# Reading a Nanobody Interface on a DUF503 Domain-Containing Protein

The target is a DUF503 domain-containing protein from Anaerolineaceae.

Target sequence, numbered sequentially: MVIGILTLHIEIPGCRSLKEKRSQIKPVLTRLHREFNLSTAELDLQDHRSQAVIGAALLTSDRNVAQASLMNVLTYFENHWPDLPVLQHQIELI

Starting nanobody, also numbered sequentially: EVQLVESGGGVVQPGGSLRLSCVASRIILSLLANAWYRQTPGNQRDWLATINTYDRLYYADSVKGRFTVSRDNAKNTVYLQMNSLRPEDTALYYCRDVFNDYWGQGTLVTVSS

In silico complex, binder last:
Amino acid sequence: MVIGILTLHIEIPGCRSLKEKRSQIKPVLTRLHREFNLSTAELDLQDHRSQAVIGAALLTSDRNVAQASLMNVLTYFENHWPDLPVLQHQIELI
Amino acid sequence: EVQLVESGGGVVQPGGSLRLSCVASRIILSLLANAWYRQTPGNQRDWLATINTYDRLYYADSVKGRFTVSRDNAKNTVYLQMNSLRPEDTALYYCRDVFNDYWGQGTLVTVSS
């Protein structure tokens, strides 16, 4: 059993309020959930107006599948939201 | 104290080029995400470009294809190469350490005919 977790620390440039940030982040979480059939959530920096930490998690039996799938999520995010820079990312396999 | 110092601003004609530098002290830029912003009087700072911890580059649509960000880790310096400058590019340009929210003092770029 492998639990894979992708963490994305992102910036939302020009975002001035928590309401605006949530309106930008919620569609991202929903679309990643739908496209990859995995759990998504905002994990940290909920009180930061222009930055967020979001996560995606999956369960599989194969560590290589988990790693590859989460790299695909990162690439998909970067291609579909090029205006939301990924400052750093982390993949953790438990 | 952490310092970011921008330089390379000046006066240039439309269509011209400038290269801005941002030199850091007391932090290591290669471990961080770095961004360029600009500001005109009475307005908020506009994001232009970011280089992240693994050298992926992000650009605002308004500057894509004209501006290029790069980093020289040996000199602890981030650059903004600005080409095909237009009068609307006239602004005070800032570099930023996005993780720790440090800003430089800014360097003025004036594009006038």

Every structure here, and every change in binding, is a computer model's prediction; none of it has been measured.

## CDR1 and CDR2: the first two binder loops

Problem: Take the starting nanobody as the baseline. Leu32 sits in CDR1, the first binding loop. What happens if this greasy side chain becomes a small polar one, L32S?

Solution: The predicted effect is close to nil, and the baseline stays as it is. Neither Leu32 nor Ser32 makes a steady contact with the target. With nothing at the interface gained or lost at this position, the flat result is unsurprising.

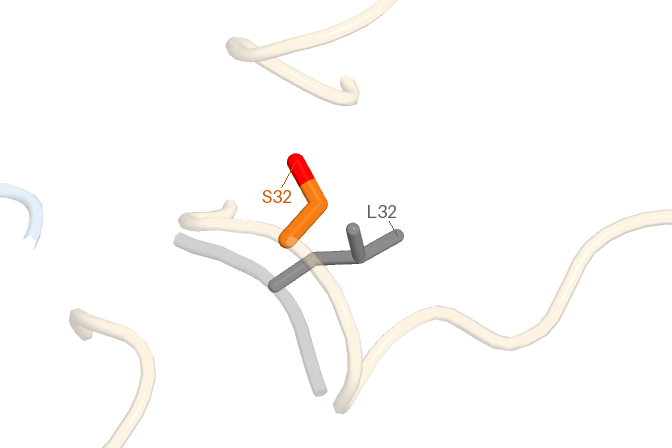
Close-up of L32S, old side chain gray and new one orange; the target's residues would be blue, but none is close enough to be drawn. Throughout, dashed lines are the polar contacts of just the one model drawn; only those that persist from model to model count as bonds in the text.

Problem: Asn52 is in CDR2, the second loop. Threonine is also polar, but shorter. Can it stand in, as N52T?

Solution: This mutant is predicted to bind worse, so Asn52 stays. In the baseline, Asn52 packs against the target's Leu87, and its side chain hydrogen-bonds to the backbone of the target's Val86. Thr52 keeps the packing but loses the hydrogen bond. The binder's Tyr54 picks up a bond to that same backbone and packs on Val86, yet this does not rescue the prediction. A likely reason is that threonine's shorter side chain cannot replace what asparagine's amide offers here.

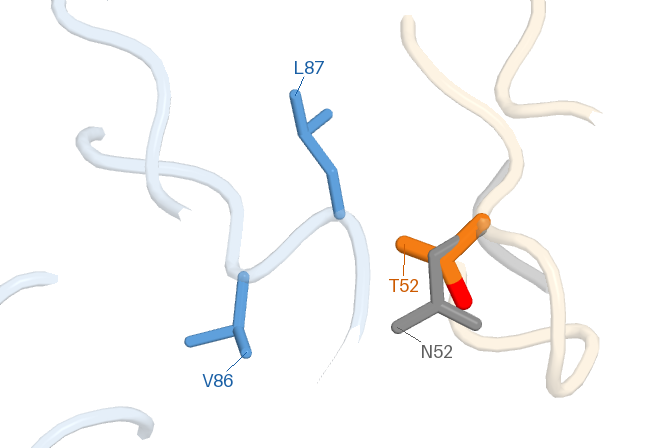
Close-up of N52T, with the target's Val86 and Leu87.

Problem: Two positions along CDR2 is Tyr54. What if its neutral aromatic ring gives way to a long, positively charged chain, Y54R?

Solution: By the model, the mutant is less likely to bind, and the edit is not carried forward. Tyr54 hydrogen-bonds to Glu78 on a target helix and packs on His89 in a strand. Arg54 still packs on His89 and now hydrogen-bonds to it, but the link to Glu78 is gone. The neighboring Thr53 also loses its side-chain bond to the backbone of Leu87. Perhaps the new positive charge is poorly used, since it forms no salt bridge with the acidic Glu78.

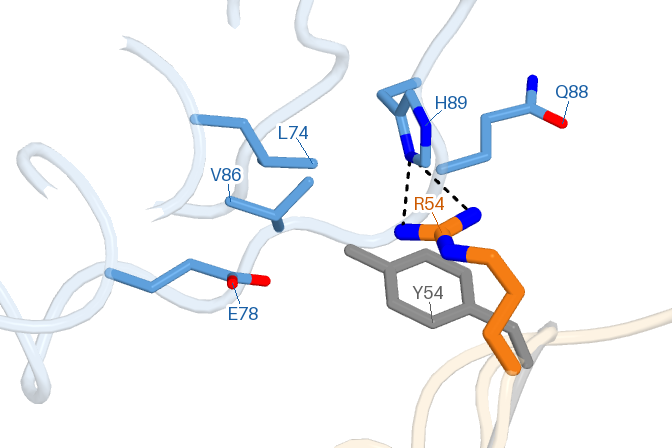
Close-up of Y54R, with the target's Leu74, Glu78, Val86, Gln88 and His89.

Problem: Tyr58 lies further along CDR2. Isoleucine is greasy too, but has no ring and no hydroxyl. Is Y58I a fair trade?

Solution: The predicted effect is strongly negative, and Tyr58 remains. In the baseline, this tyrosine hydrogen-bonds to the target's Glu78 and to the backbone of Val86, while packing on Pro82, Pro85 and Val86. The model cannot place Ile58 with any certainty. Isoleucine can form no side-chain hydrogen bonds, which probably accounts for part of the loss.

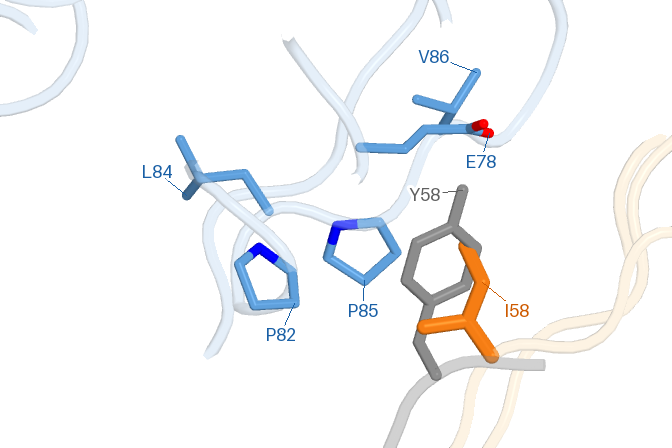
Close-up of Y58I, with the target's Glu78, Pro82, Leu84, Pro85 and Val86.

Problem: Between those two tyrosines sits Arg56. What does the design lose, or gain, if the charge is removed but some polarity is kept, as in R56N?

Solution: The mutant is expected to be a weaker binder, and the baseline is unchanged. Arg56 packs on the target's Glu78 and forms a salt bridge with it, positive against negative. Asn56 is shorter and uncharged, and its modelled position is not dependable. The simplest inference is that the lost charge pairing matters.

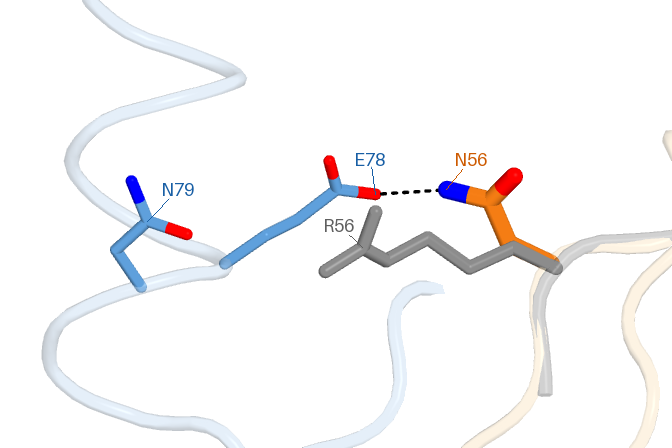
Close-up of R56N, with the target's Glu78 and Asn79.

## CDR3 and CDR2: charge and grease across the strands

Problem: CDR3, the third loop, brings another arginine, Arg96. Is a small polar side chain enough in its place, as R96S?

Solution: It is far less likely to bind, by the model, so Arg96 is kept. The original arginine forms a salt bridge with Glu11, on a target strand. Serine has no charge to offer that acid, and the model finds no reliable position for it. As at Arg56, losing a positive charge opposite a glutamate plausibly explains the fall.

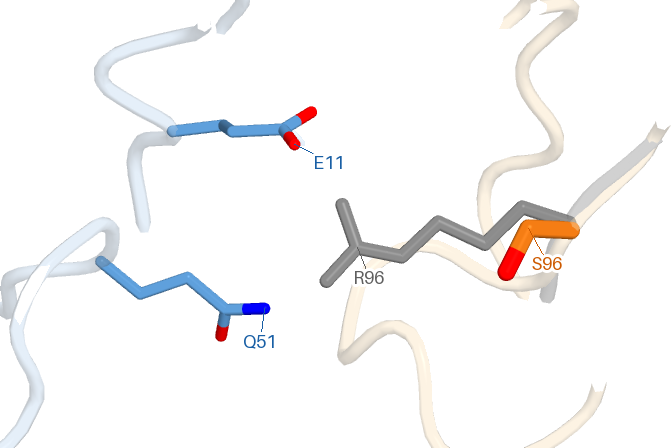
Close-up of R96S, the variant laid onto the earlier design's pose, with the target's Glu11 and Gln51.

Problem: Return to Tyr54, where arginine has been tried. What about the opposite charge, Y54E?

Solution: Here the predicted effect is strongly positive, and Y54E becomes part of the baseline. The contacts make this harder to explain than one might expect. Glu54 keeps the packing on the target's His89 but gives up Tyr54's hydrogen bond to Glu78. Thr53 and Tyr58 each lose a side-chain bond to the target's backbone, at Leu87 and Val86 respectively. In return, the binder's Trp47 packs on Asp83 and Tyr58 packs on Glu78. A negative charge may suit the neighborhood of His89 better than arginine's positive one, but the contacts alone do not account for so large a gain.

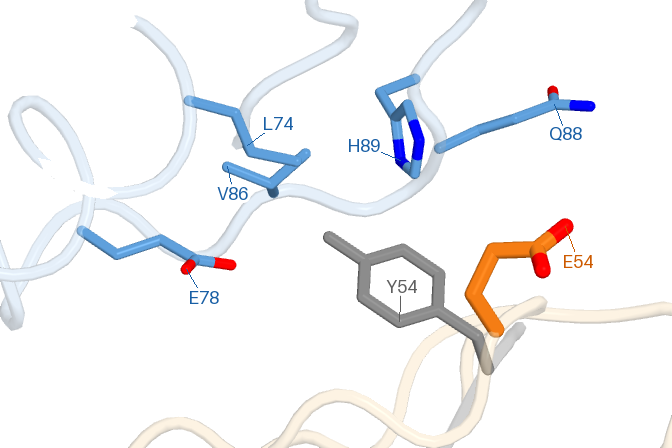
Close-up of Y54E, with the target's Leu74, Glu78, Val86, Gln88 and His89.

Problem: Next door is Thr53. Would a greasy side chain of similar size serve as well, in T53V?

Solution: The model sees practically no difference, and threonine stays in the baseline. Thr53 now only grazes the target's Leu87 and Gln88. Val53 looks busier: it packs on Gln88 and shares a backbone-to-backbone hydrogen bond with Leu87. Around it, Asn52 packs on Val86, while Glu54 packs on Gln88 and bonds to the backbone of His89. These extra contacts bring no predicted gain, a useful warning against judging a design by the length of its contact list.

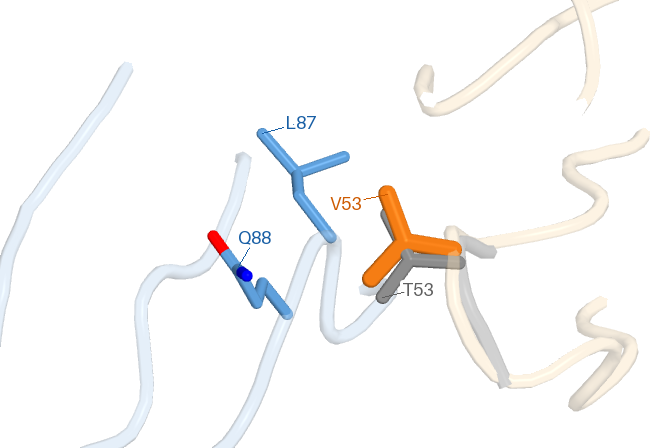
Close-up of T53V, with the target's Leu87 and Gln88.

Problem: Val98 in CDR3 is small and greasy. Might a long charged chain reach something useful, as V98K?

Solution: The mutant is predicted to bind far worse, and Val98 is retained. Valine packs on the target's Leu87, grease against grease. Lys98 gets no trustworthy position in the model. A charged side chain is probably a poor partner for an aliphatic leucine.

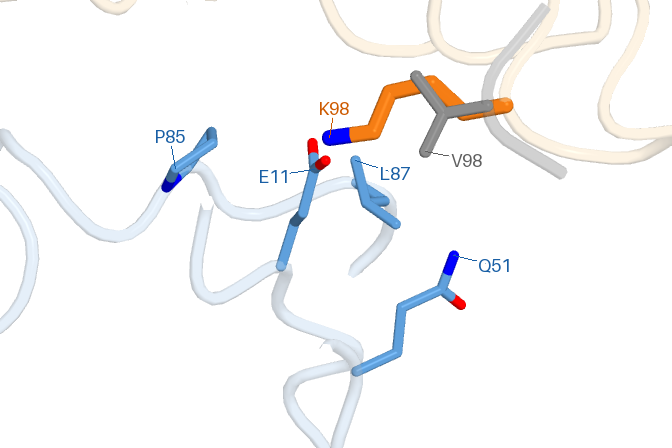
Close-up of V98K, the variant laid onto the earlier design's pose, with the target's Glu11, Gln51, Pro85 and Leu87.

## CDR2: the ring at 58 and the amide at 52

Problem: Isoleucine at position 58 removed the ring altogether. Histidine keeps a ring, a smaller and more polar one. Is Y58H a gentler edit?

Solution: It is not gentler by the model, which makes the mutant far less likely to bind; Tyr58 stays. Yet many contacts survive. His58 still hydrogen-bonds to the target's Glu78 and packs on Pro85 and Val86, and it even gains a bond to the backbone of Val86. What disappears is the packing on Glu78. Histidine's smaller ring may fill the space less well, though the contacts alone do not explain the size of the drop.

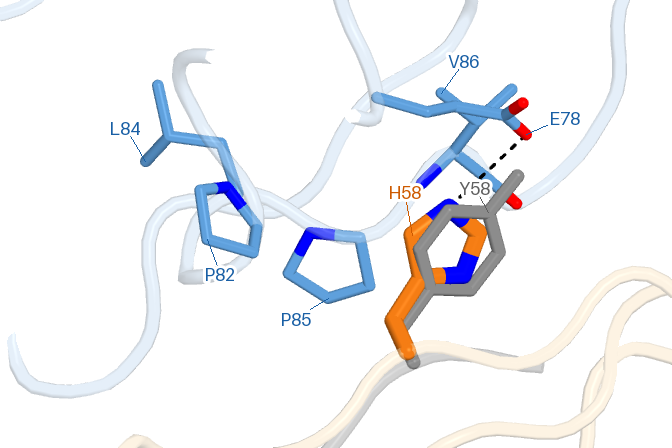
Close-up of Y58H, with the target's Glu78, Pro82, Leu84, Pro85 and Val86.

Problem: What if position 58 holds a compact aliphatic side chain instead, Y58V?

Solution: A much weaker binder is expected, and the baseline does not move. Tyr58 hydrogen-bonds to the target's Glu78 and packs on Glu78, Pro85 and Val86. Valine cannot make that side-chain hydrogen bond and is much smaller than tyrosine, and the model leaves its placement uncertain. Loss of both size and polarity is the likely cause, as it may have been with isoleucine.

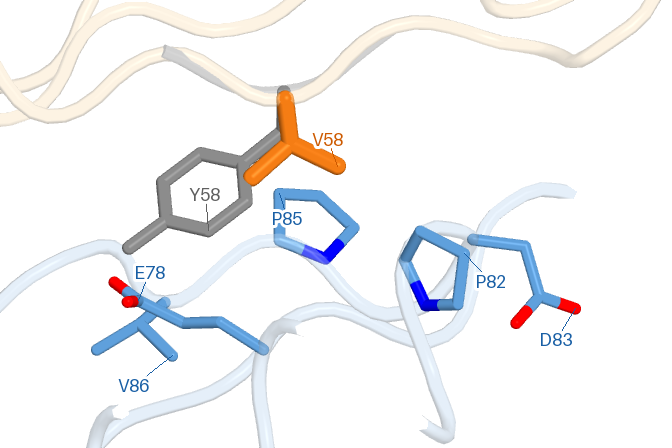
Close-up of Y58V, the variant laid onto the earlier design's pose, with the target's Glu78, Pro82, Asp83, Pro85 and Val86.

Problem: At position 52, threonine was a step down in size. Does going the other way, to the largest side chain of all, work in N52W?

Solution: The predicted effect is negative, and large; Asn52 stays. The asparagine still bonds to the backbone of the target's Val86 and packs on Leu87. No confident position emerges for Trp52. Its bulk is probably hard to fit where a modest polar side chain sat.

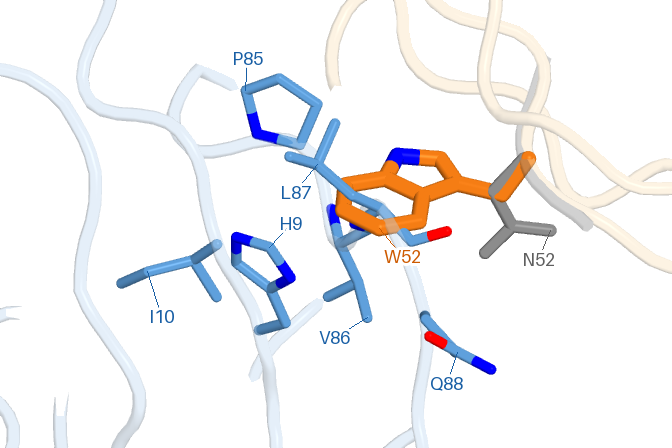
Close-up of N52W, the variant laid onto the earlier design's pose, with the target's His9, Ile10, Pro85, Val86, Leu87 and Gln88.

## CDR1 and CDR3: positions 32 and 99

Problem: L32S made almost no difference in the starting design. The baseline now carries Glu54. Does the same edit read differently there?

Solution: This time the mutant is predicted to bind better, and L32S joins Y54E in the baseline. The contacts cannot say why, because neither Leu32 nor Ser32 steadily touches the target. What can be said is that the predicted value of an edit may depend on the rest of the design.

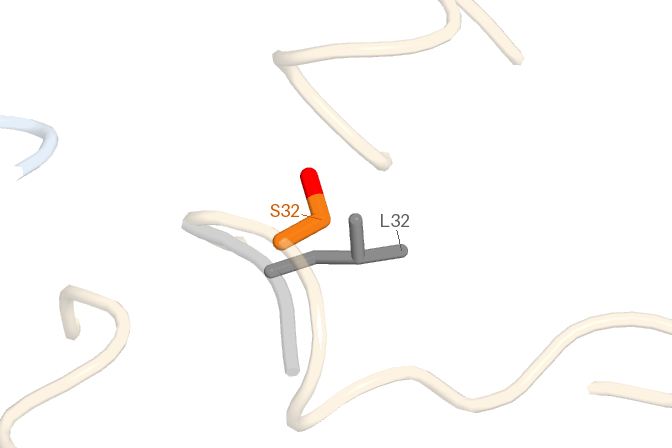
Close-up of L32S, with no target residue close enough to be drawn.

Problem: Phe99 is a large aromatic residue in CDR3. What follows from trimming it to a smaller aliphatic one, F99L?

Solution: The model favors the edit: the mutant is more likely to bind, and F99L enters the baseline. Phe99 packs on three target residues, His9, Leu87 and Gln88, whereas Leu99 packs on Leu87 alone. Fewer contacts thus accompany a better prediction. One possible reason is that a smaller greasy side chain matches Leu87 well enough without placing a bulky ring beside the more polar His9 and Gln88.

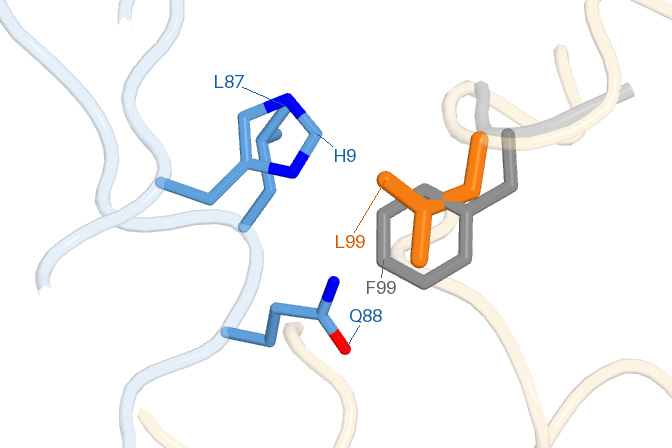
Close-up of F99L, with the target's His9, Leu87 and Gln88.

## CDR2 beside the target helix

Problem: Glutamate was tried at position 54. How does another acid fare at position 58, as Y58D?

Solution: Far worse, in the model's prediction, and Tyr58 is kept. The tyrosine hydrogen-bonds to the target's Glu78 and packs on it, as well as on Pro85 and Val86. Asp58 has no settled position. A negative charge facing the acidic Glu78 would tend to be repelled, and aspartate also lacks tyrosine's size.

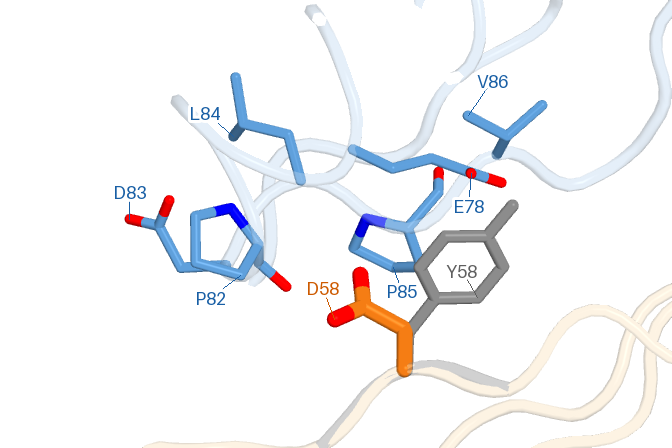
Close-up of Y58D, the variant laid onto the earlier design's pose, with the target's Glu78, Pro82, Asp83, Leu84, Pro85 and Val86.

Problem: Tyrosine seems at home at 58. Would one also work at position 56, in R56Y?

Solution: By the model this mutant is much less likely to bind, so Arg56 remains. In the current baseline, the arginine packs on the target's Leu74 and Glu78 and keeps its salt bridge with Glu78. Tyr56 cannot supply the positive charge, and the model is unsure where it goes. The missing charge is again the plainest suspect.

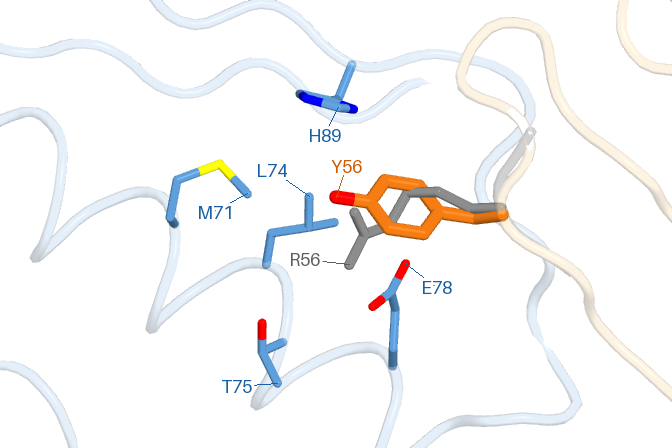
Close-up of R56Y, the variant laid onto the earlier design's pose, with the target's Met71, Leu74, Thr75, Glu78 and His89.

Problem: Tyr59 follows directly after Tyr58. Does it matter if this ring becomes an aliphatic chain, Y59I?

Solution: It does, to a plain extent: the mutant is predicted to bind worse, and the edit is dropped. Tyr59 only brushes the target's Pro82, and Ile59 has no lasting contact at all. So slight a touch hardly explains the loss, and the cause remains open.

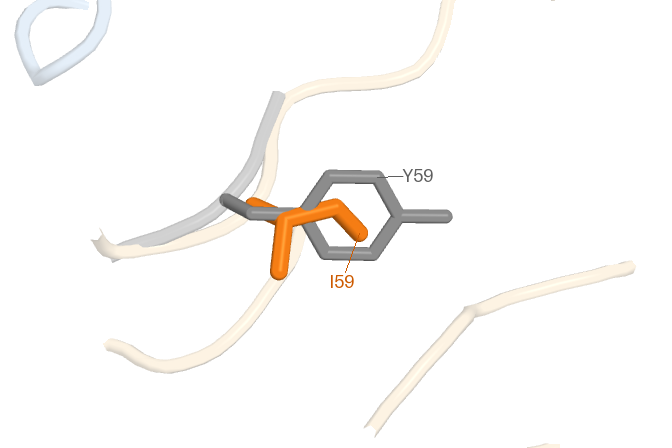
Close-up of Y59I, with no target residue close enough to be drawn.

Problem: Histidine can carry a positive charge, though often only partly. Is that sufficient at position 56, in R56H?

Solution: The expected result is a weaker binder, and the baseline keeps its arginine. His56 does hydrogen-bond to the target's Glu78. It loses the salt bridge, however, along with the packing on Leu74 and Glu78. A shorter side chain with a weaker claim to positive charge seems only a partial substitute.

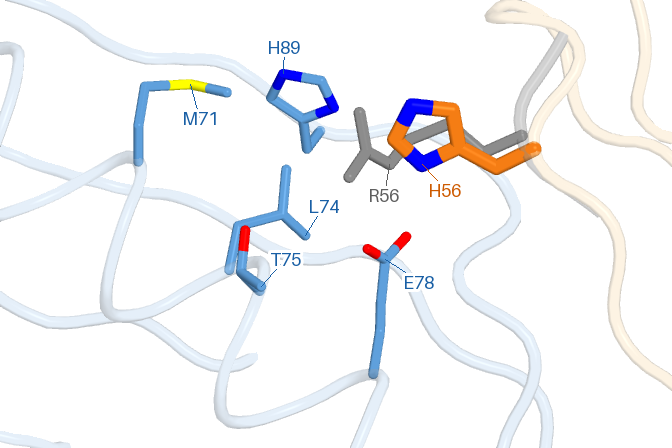
Close-up of R56H, with the target's Met71, Leu74, Thr75, Glu78 and His89.

Problem: Lysine is long and fully charged. If charge is all that counts at position 56, should R56K be harmless?

Solution: The prediction says otherwise: the mutant is far less likely to bind, and Arg56 stays. Lys56 does hold the salt bridge with the target's Glu78, but not the packing on Leu74 and Glu78. Other binder contacts go too: Trp47 with Asp83, Glu54 with His89, and Tyr58 with Glu78. Leu99 gains packing on His9. Charge alone is evidently not enough in the model; arginine's larger, flat charged group may help it pack as well as pair.

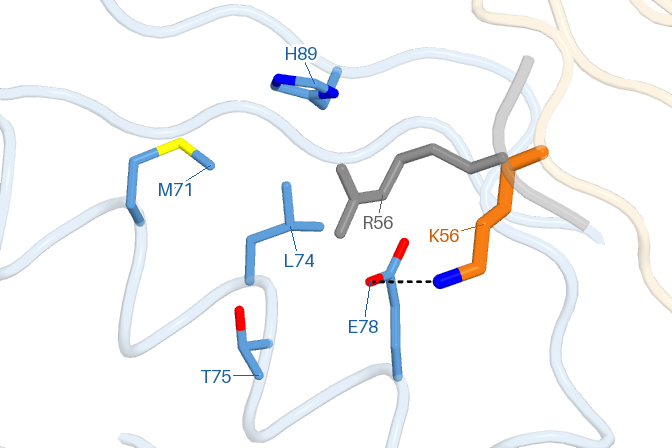
Close-up of R56K, with the target's Met71, Leu74, Thr75, Glu78 and His89.

## The assembled interface

The best design overall is the last baseline, the starting nanobody with L32S + Y54E + F99L. It is predicted to bind far better than the start, and the model is confident of its interface.

Final sequence: EVQLVESGGGVVQPGGSLRLSCVASRIILSLSANAWYRQTPGNQRDWLATINTEDRLYYADSVKGRFTVSRDNAKNTVYLQMNSLRPEDTALYYCRDVLNDYWGQGTLVTVSS

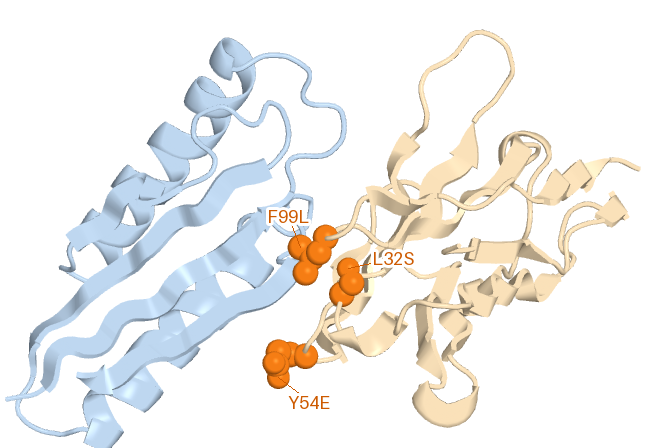
The whole final complex, target pale blue and binder pale orange, with the side chains that differ from the start as orange spheres.

## What this target wants from a binder

The predictions favor two arginines facing two acids. Arg96 pairs with the target's Glu11, and serine there is far worse. Arg56 pairs with Glu78 and also packs on the helix; asparagine, tyrosine, histidine and lysine all fall short, so keep both the charge and the packing.

Position 58 calls for tyrosine, which combines size, a ring and a hydrogen bond to Glu78. Isoleucine, valine, histidine and aspartate are all predicted to be far worse. Position 52 favors asparagine, bonded to the backbone of Val86, over shorter threonine and especially over bulky tryptophan. Tyr59 is also better left alone, though its contacts do not show why.

Around Leu87, the predictions favor modest greasy side chains: Val98 rather than lysine, and Leu99 rather than phenylalanine. Beside His89, position 54 favors glutamate over tyrosine, and tyrosine over arginine. Position 53 tolerates either threonine or valine.

Serine at 32 helps only in the design that already has Glu54, for reasons the contacts do not reveal. Ala33, Tyr37, Trp47 and Thr50 also touch the target in the final model, but no edit tests them, so keeping them is a cautious choice rather than a lesson. Above all, avoid removing a charge that has a partner, and avoid counting contacts as if each were worth the same.